Tuning a nanobody against glutaredoxin

The target is glutaredoxin from Micrococcaceae.

Target sequence: MALEVTVHTKDACGECVKTKNALNLRQVPHQTIHVADDQVEKIEQLRDIAEQMGVGATMPFVQVIDTTTGEAEQWFGHRPDKIVEHITTKRSRKQS

Starting nanobody, numbered sequentially along the chain: EVQLVESGGGLVQAGGSLRLSCVASGISSGLFPMAWYRQPPGNERDWVATIVSFVTAAADSVKGRFTVSRDNAKNTLYLQMNSLEPEDTATYYCWDMRRRIWGQGTLVTVSS

This is the structural model for those sequences.
């Protein structure tokens, strides 16, 4: 009964560090997938996702699956509001 | 206009296999979150499996037996169901999370 959290990162990414720090401080388990600069196909897929979302493809790219409901969310960038809404709040409800 | 059409359901004996398909009409990349849910007769709709761009997850009750996958070129979501049990009897629905639309469902009946 857990959230499955994945953080896609790149080299020299301060916002990736902020996101992982925020998750670590809250003791949120997550996997990290590093996107190397030479992974051209994956970088193009990330840009396509961002374009379809109407945003820039600014790393990190975060994906969350709620394994009790099946709902999923994804976003680009360091987004404390999204972390609260989709991770922190859901973990609080499940503890009650 | 986006529509989801499930197919591949039917009657199968316990231990058998089925592959469900969900074809999305309208323009969609295969990289947004989609999921399979099922509704057993007289019960609530339950989560089965979810695929997001780069990861998948499945409910504990089907893990190891069901696999969600996607063919982006065909704009089609799949559910491969192996080792079917009578408890898997349900109407199976696909769900597009971005557009928040359901398919019409496809009935799977597993007999003992």
């Amino acid at each position: 009964m857990a959230l499955e959290v994945t953080v896609h990162t790149k080299d020299a990414c301060g916002e990736c560090v902020k996101t992982k720090n925020a998750l670590n401080l809250r003791q949120v388990p997550h996997q990290t997938i590093h996107v190397a600069d030479d992974q051209v196909e994956k970088i193009e897929q990330l840009r396509d996702i961002a374009e379809q979302m109407g945003v820039g493809a600014t790393m990190p790219f975060v994906q969350v699956i709620d394994t009790t409901t099946g709902e999923a969310e994804q976003w680009f960038g360091h987004r404390p509001d999204k972390i609260v809404e989709h991770i922190t709040t859901k973990r609080s409800r499940k503890q009650s | 206009e986006v529509q989801l059409v499930e197919s591949g359901g039917g009657l199968v004996q316990a231990g058998g296999s089925l592959r469900l398909s969900c074809v999305a009409s309208g323009i969609s990349s295969g990289l947004f979150p989609m999921a399979w849910y099922r509704q057993p007769p007289g019960n609530e709709r339950d989560w089965v499996a979810t695929i997001v761009s780069f990861v998948t997850a499945a409910a504990d009750s089907v893990k190891g037996r069901f696999t969600v996958s996607r063919d982006n070129a065909k704009n089609t979501l799949y559910l491969q169901m192996n080792s079917l049990e009578p408890e898997d009897t349900a109407t199976y629905y696909c769900w597009d999370m971005r557009r928040r639309i359901w398919g019409q469902g496809t009935l799977v009946t597993v007999s003992s």

Every structure and binding outcome here is a computational prediction, and none comes from an assay.

The first mutant pairs P33I with T50S, and it scores level with the starting nanobody, which stays our template. In the binder's CDR1, Pro33 rests against the target's Ala72 and Gln74, while isoleucine keeps only Gln74. In CDR2, Ser50 gives up threonine's contact with target Ile65 but preserves its hydrogen bond to the backbone of target Gly70. The hydroxyl may therefore matter more than the methyl.

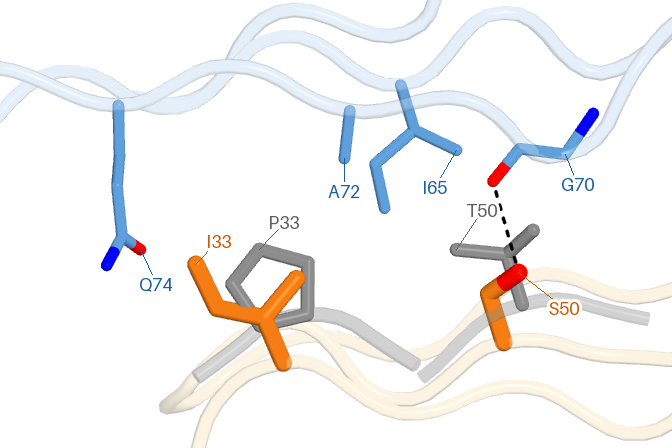
T50S and P33I near target Ile65, Gly70, Ala72 and Gln74, with old side chains gray, new ones orange and target residues blue. Dashes in these pictures mark polar contacts in a single prediction; the discussion ignores those that don't recur across predictions.

T50L with F54I is predicted to diminish binding sharply. The mutant cannot be placed reliably on the target, so we can only reason from what is replaced. Leucine has no hydroxyl for target Gly70, and isoleucine may fit poorly where the binder's Phe54 meets target His8, Lys42, Gln45, Leu46, Ile49 and Phe61.

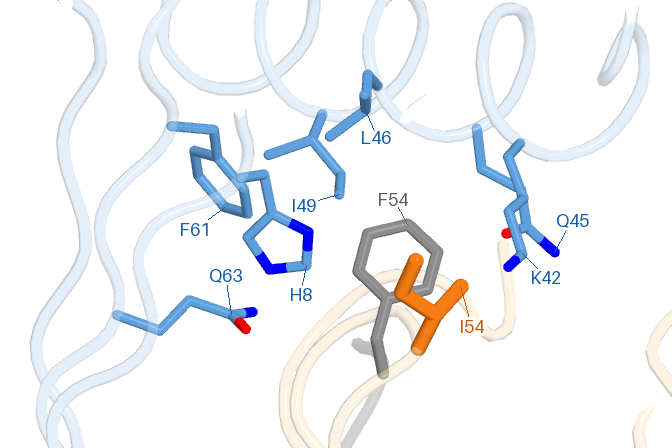
F54I with target His8, Gln45, Leu46, Ile49 and Phe61.

Together, F32Y, T56Y and R98V are predicted to be harmless, though no improvement. Binder Phe32 lies against Gln52 and Met53 on a target helix, whereas tyrosine just grazes Gln52. Valine loses the hydrogen bond from binder Arg98 to that glutamine's backbone, and binder position 56 remains peripheral. These helix contacts seem dispensable in this combination.

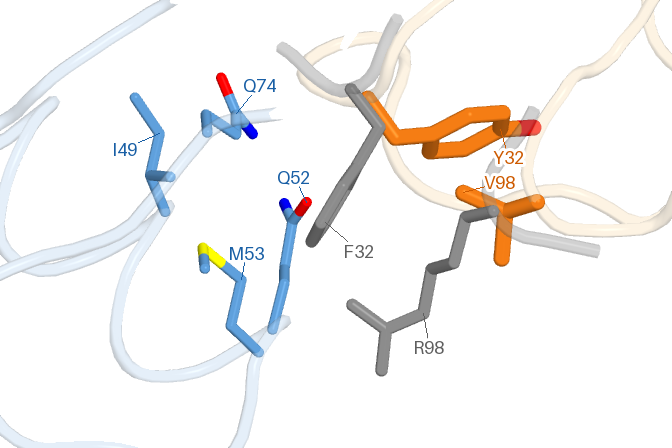
F32Y and R98V with target Ile49, Gln52, Met53 and Gln74.

The mutant carrying F32Y, A35L and F54S scores far below the template. The nanobody shifts, and its Tyr37 and Ser53 lose their hydrogen bonds to the target. Its Tyr32 now bonds to target Gln52, and position 35 still skims target Gly70. Serine at 54 abandons the whole phenylalanine pocket, and losing that hydrophobic anchor plausibly explains the shift.

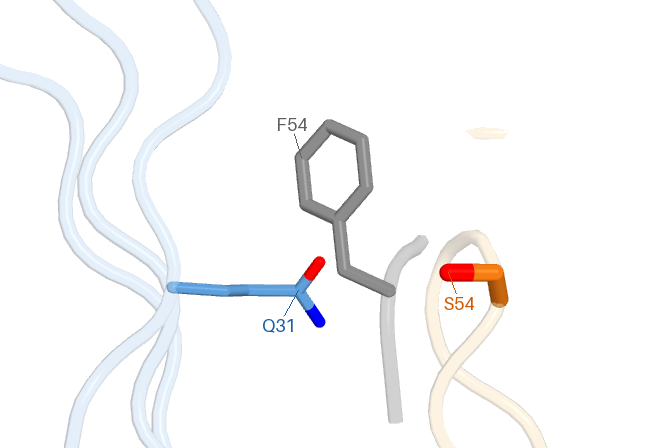
F54S near target Gln31, with the old binder laid onto the new pose.

P33A with F54L is predicted to boost binding, and this mutant becomes the template. Alanine lets go of target Ala72 and Gln74, while the binder's Val52 picks up Gln74. Leucine keeps target His8, Gln45, Ile49 and Phe61, giving up Lys42 and Leu46. It may sit more comfortably than the rigid ring, but the contacts alone don't explain the gain, and we cannot separate the two mutations.

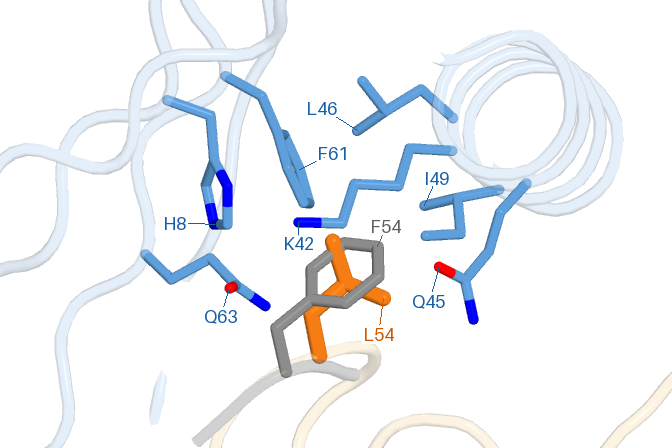
F54L with target His8, Lys42, Gln45, Leu46, Ile49 and Phe61.

V55K and T56S leave predicted binding about the same and are not kept. Like the valine it replaces, binder Lys55 lies across target Thr6, Gln63 and Ile65, presumably using its hydrocarbon stem. It also reaches target Glu4 and hydrogen-bonds to Thr6, but binder Leu54 loses target His8. Serine at 56 stays on the margin.

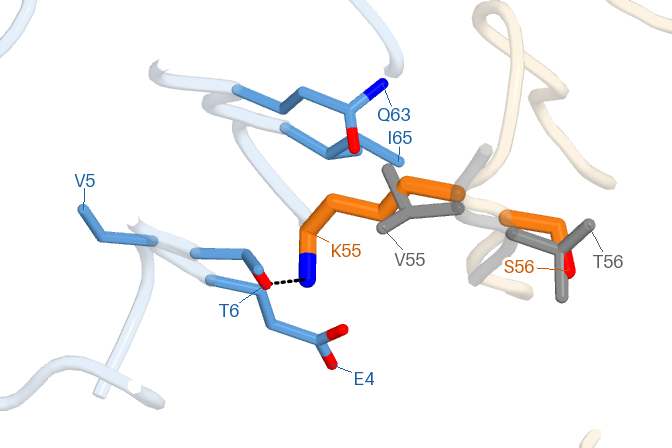
V55K and T56S with target Glu4, Thr6, Gln63 and Ile65.

Now take F32H, V52Q and M97V, which together are expected to hurt. Histidine hydrogen-bonds to target Gln52 but loses Met53. The binder's new glutamine bonds to the backbone of target Glu73 but loses Ile65. In CDR3, the short valine gives up methionine's close fit against target Glu71 and Ala72. The new polar bonds apparently fail to repay the lost packing.

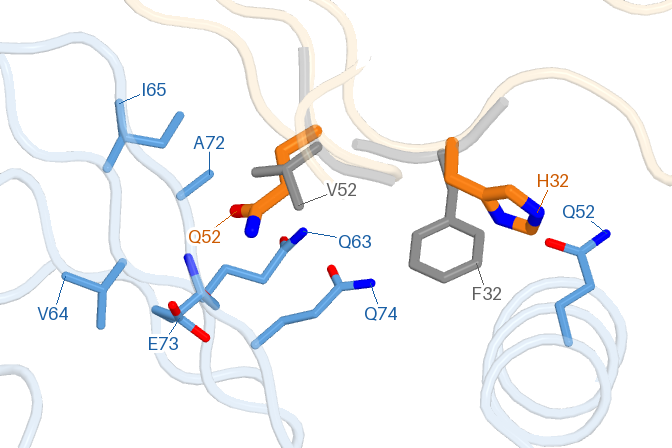
V52Q and F32H with target Gln52, Gln63, Ile65, Glu73 and Gln74.

T50V with A57L is predicted to be very harmful. Valine has nearly threonine's shape and still touches target Ile65 and Gly70, but it cannot make the side-chain hydrogen bond. Leucine at binder position 57 spreads beyond Ile65 to target Glu4 and Thr67. The missing hydroxyl is a likely cause, though the added bulk could contribute.

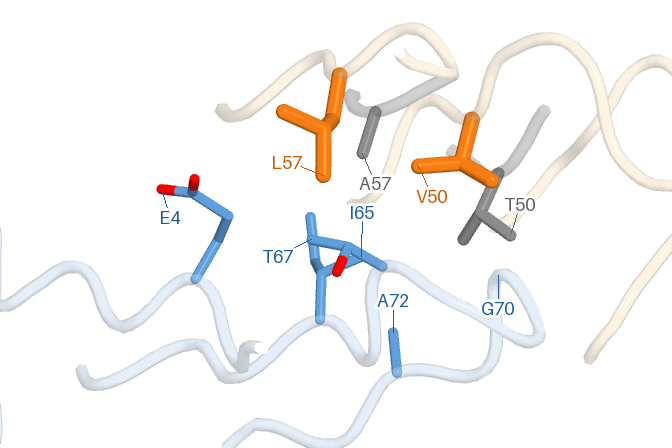
A57L and T50V with target Glu4, Ile65, Thr67 and Gly70.

Combining F32L, L54I and A58Y gives a mutant that scores below the template. Binder Leu32 trades target Met53 for Ile49, and Tyr58 finds no lasting partner. Binder Ile54 holds target His8 and Gln45 but loses Ile49 and Phe61. Isoleucine branches closer to the backbone than leucine, which may keep it from that hydrophobic pair.

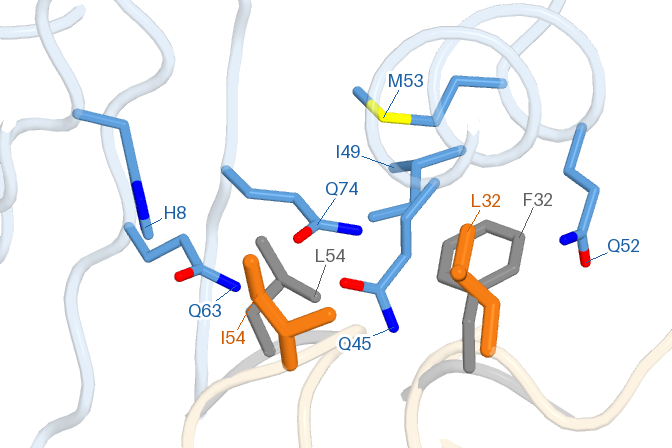
L54I and F32L with target His8, Gln45, Ile49, Gln52 and Met53.

S53T, L54I and V55T are expected to hurt badly. Binder Ile54 retains only target His8. Both threonines hydrogen-bond to target Gln63, replacing serine's bond to Gln74 and valine's packing against Thr6, Gln63 and Ile65. This stretch of CDR2 seems to have lost much of its nonpolar grip.

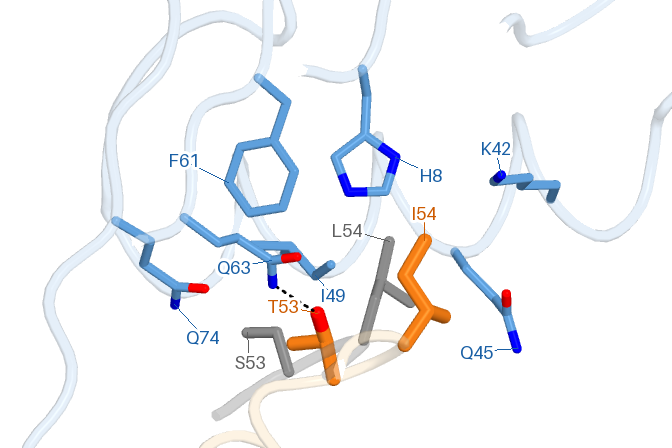
L54I and S53T with target His8, Ile49, Phe61, Gln63 and Gln74.

With F32D and L54A, the mutant scores far below the template. Alanine makes no stable contact in the leucine pocket, probably because it is too short. Aspartate leaves the target's Gln52 and Met53 to hydrogen-bond with Gln74, which loses its bond to binder Ser53.

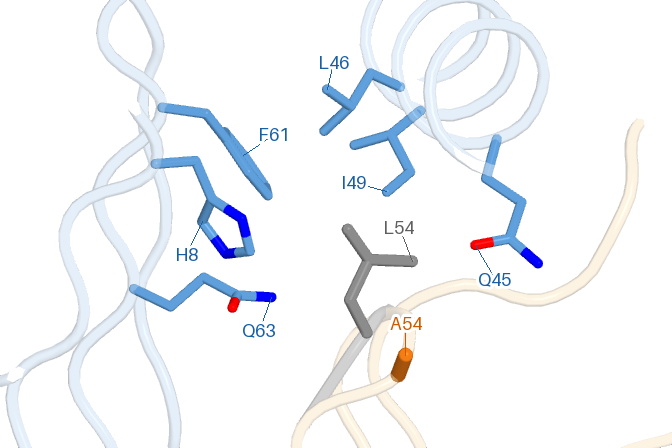
L54A with target His8, Gln45, Ile49 and Phe61.

F32L, V52A and A57S are predicted to be helpful, and all three enter the template. Leucine preserves the contacts with target Gln52 and Met53. Alanine only brushes the target strands that valine pressed against. Serine keeps target Ile65 and adds a hydrogen bond to Glu4. A small hydroxyl group beside that acid makes chemical sense, although no mutant isolates its effect.

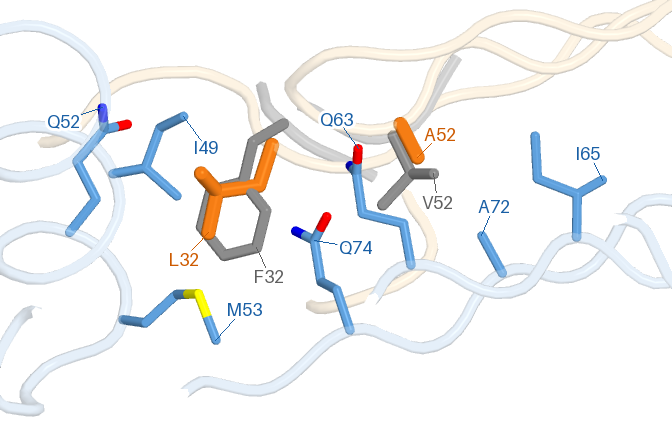
V52A and F32L with target Gln52, Met53, Gln63, Ile65, Ala72 and Gln74.

L31V with T50G is predicted to diminish binding greatly, and no trustworthy complex emerges. In the template, Leu31 hardly reaches the target, while Thr50 touches target Ile65 and bonds to Gly70. Suspicion therefore falls on glycine, which removes that side chain altogether.

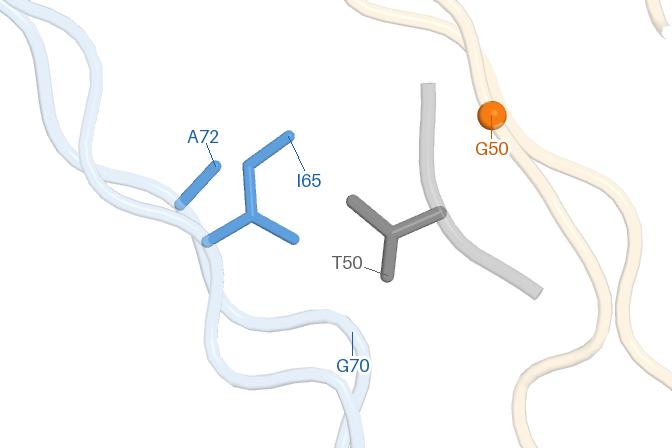
T50G with target Ile65, Gly70 and Ala72.

The combination of G30R, L31Y and S53T scores below the template. Arginine finds no steady partner, but tyrosine settles against target Gln45, Asp48 and Ile49. Threonine bonds to target Gln63 as well as Gln74 while losing Phe61, and binder Leu32 loses target Gln52. Those losses may outweigh the additions, but the contacts give no clear answer.

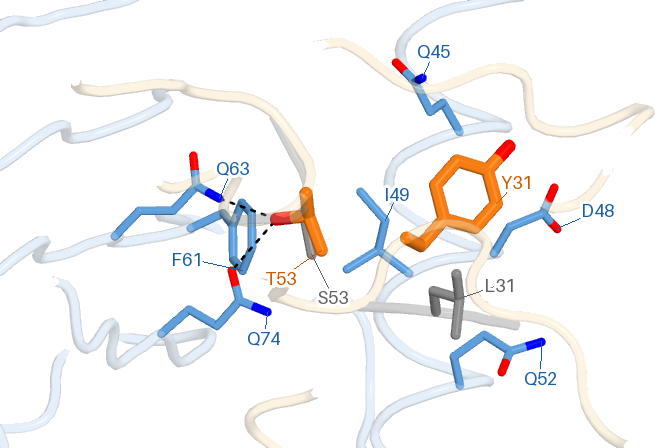
S53T and L31Y with target Gln45, Asp48, Ile49, Phe61, Gln63 and Gln74.

L31N with R98L is predicted to be harmful. Neither new side chain engages the target consistently. Binder Leu31's faint touch on target Gln52 disappears, as does Arg98's bond to its backbone. That bond was lost without cost in the mutant containing R98V, so either its value depends on context or the asparagine shares the blame.

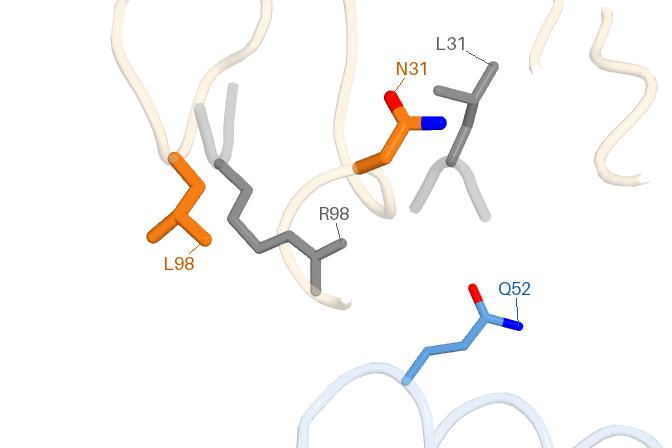
L31N and R98L with target Gln52.

A33L with T56K scores above the template and replaces it. Where alanine scarcely reaches target Ala72, leucine nestles against both Ala72 and Gln74, and binder Ser53 gains a backbone hydrogen bond to Gln74. Lysine, like threonine, only skims target Glu4 and Ile65. Better filling at position 33 is the more visible explanation, though attraction between the lysine and Glu4 could help.

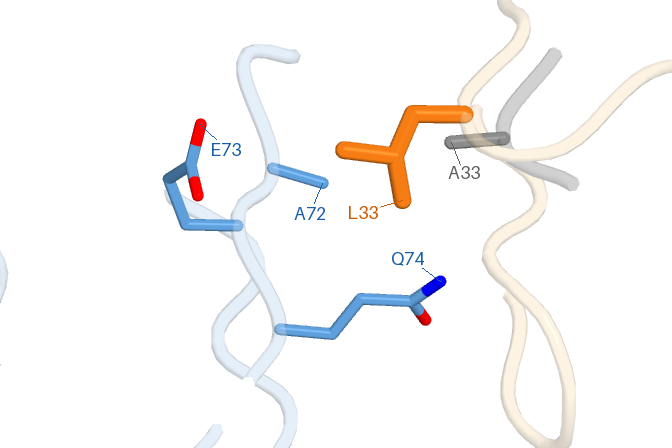
A33L with target Ala72, Glu73 and Gln74.

That mutant is the best overall. It carries F32L, P33L, V52A, F54L, T56K and A57S, scores far above the starting nanobody, and has a confidently predicted interface.

Final sequence: EVQLVESGGGLVQAGGSLRLSCVASGISSGLLLMAWYRQPPGNERDWVATIASLVKSAADSVKGRFTVSRDNAKNTLYLQMNSLEPEDTATYYCWDMRRRIWGQGTLVTVSS

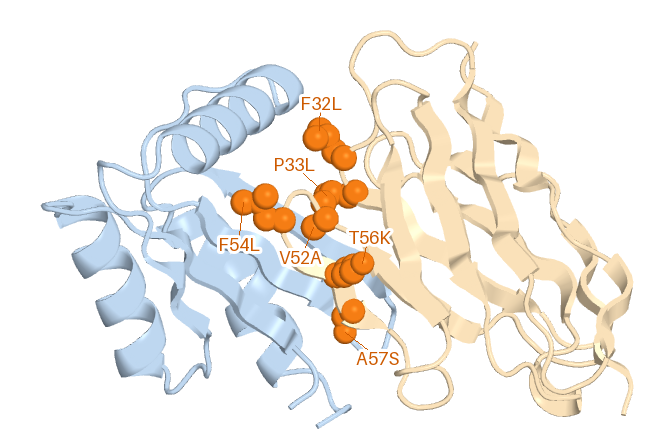
The final complex, with the target pale blue, the binder pale orange and side chains that differ from the start as orange spheres.

So what does this target want? The predictions favor an interface centered on the binder's CDR2. They favor a hydroxyl at 50 for the backbone of target Gly70, serine at 53 for Gln74, and leucine at 54 for the pocket of His8, Gln45, Ile49 and Phe61. They also favor hydrocarbon at 55 over target Thr6 and Ile65, and a small residue such as serine at 57 beside Glu4. Around this core, the binder's Leu32 covers target Gln52 and Met53, its Leu33 and Met97 cover the strand around target Ala72, and its Tyr37 and Trp47 hold the adjoining loop.

The predictions argue against removing the hydroxyl at binder position 50, putting isoleucine or a tiny residue at 54, using threonine at 53, or trading hydrophobic packing for polar bonds. Because the mutations come in groups, each of these preferences remains an inference.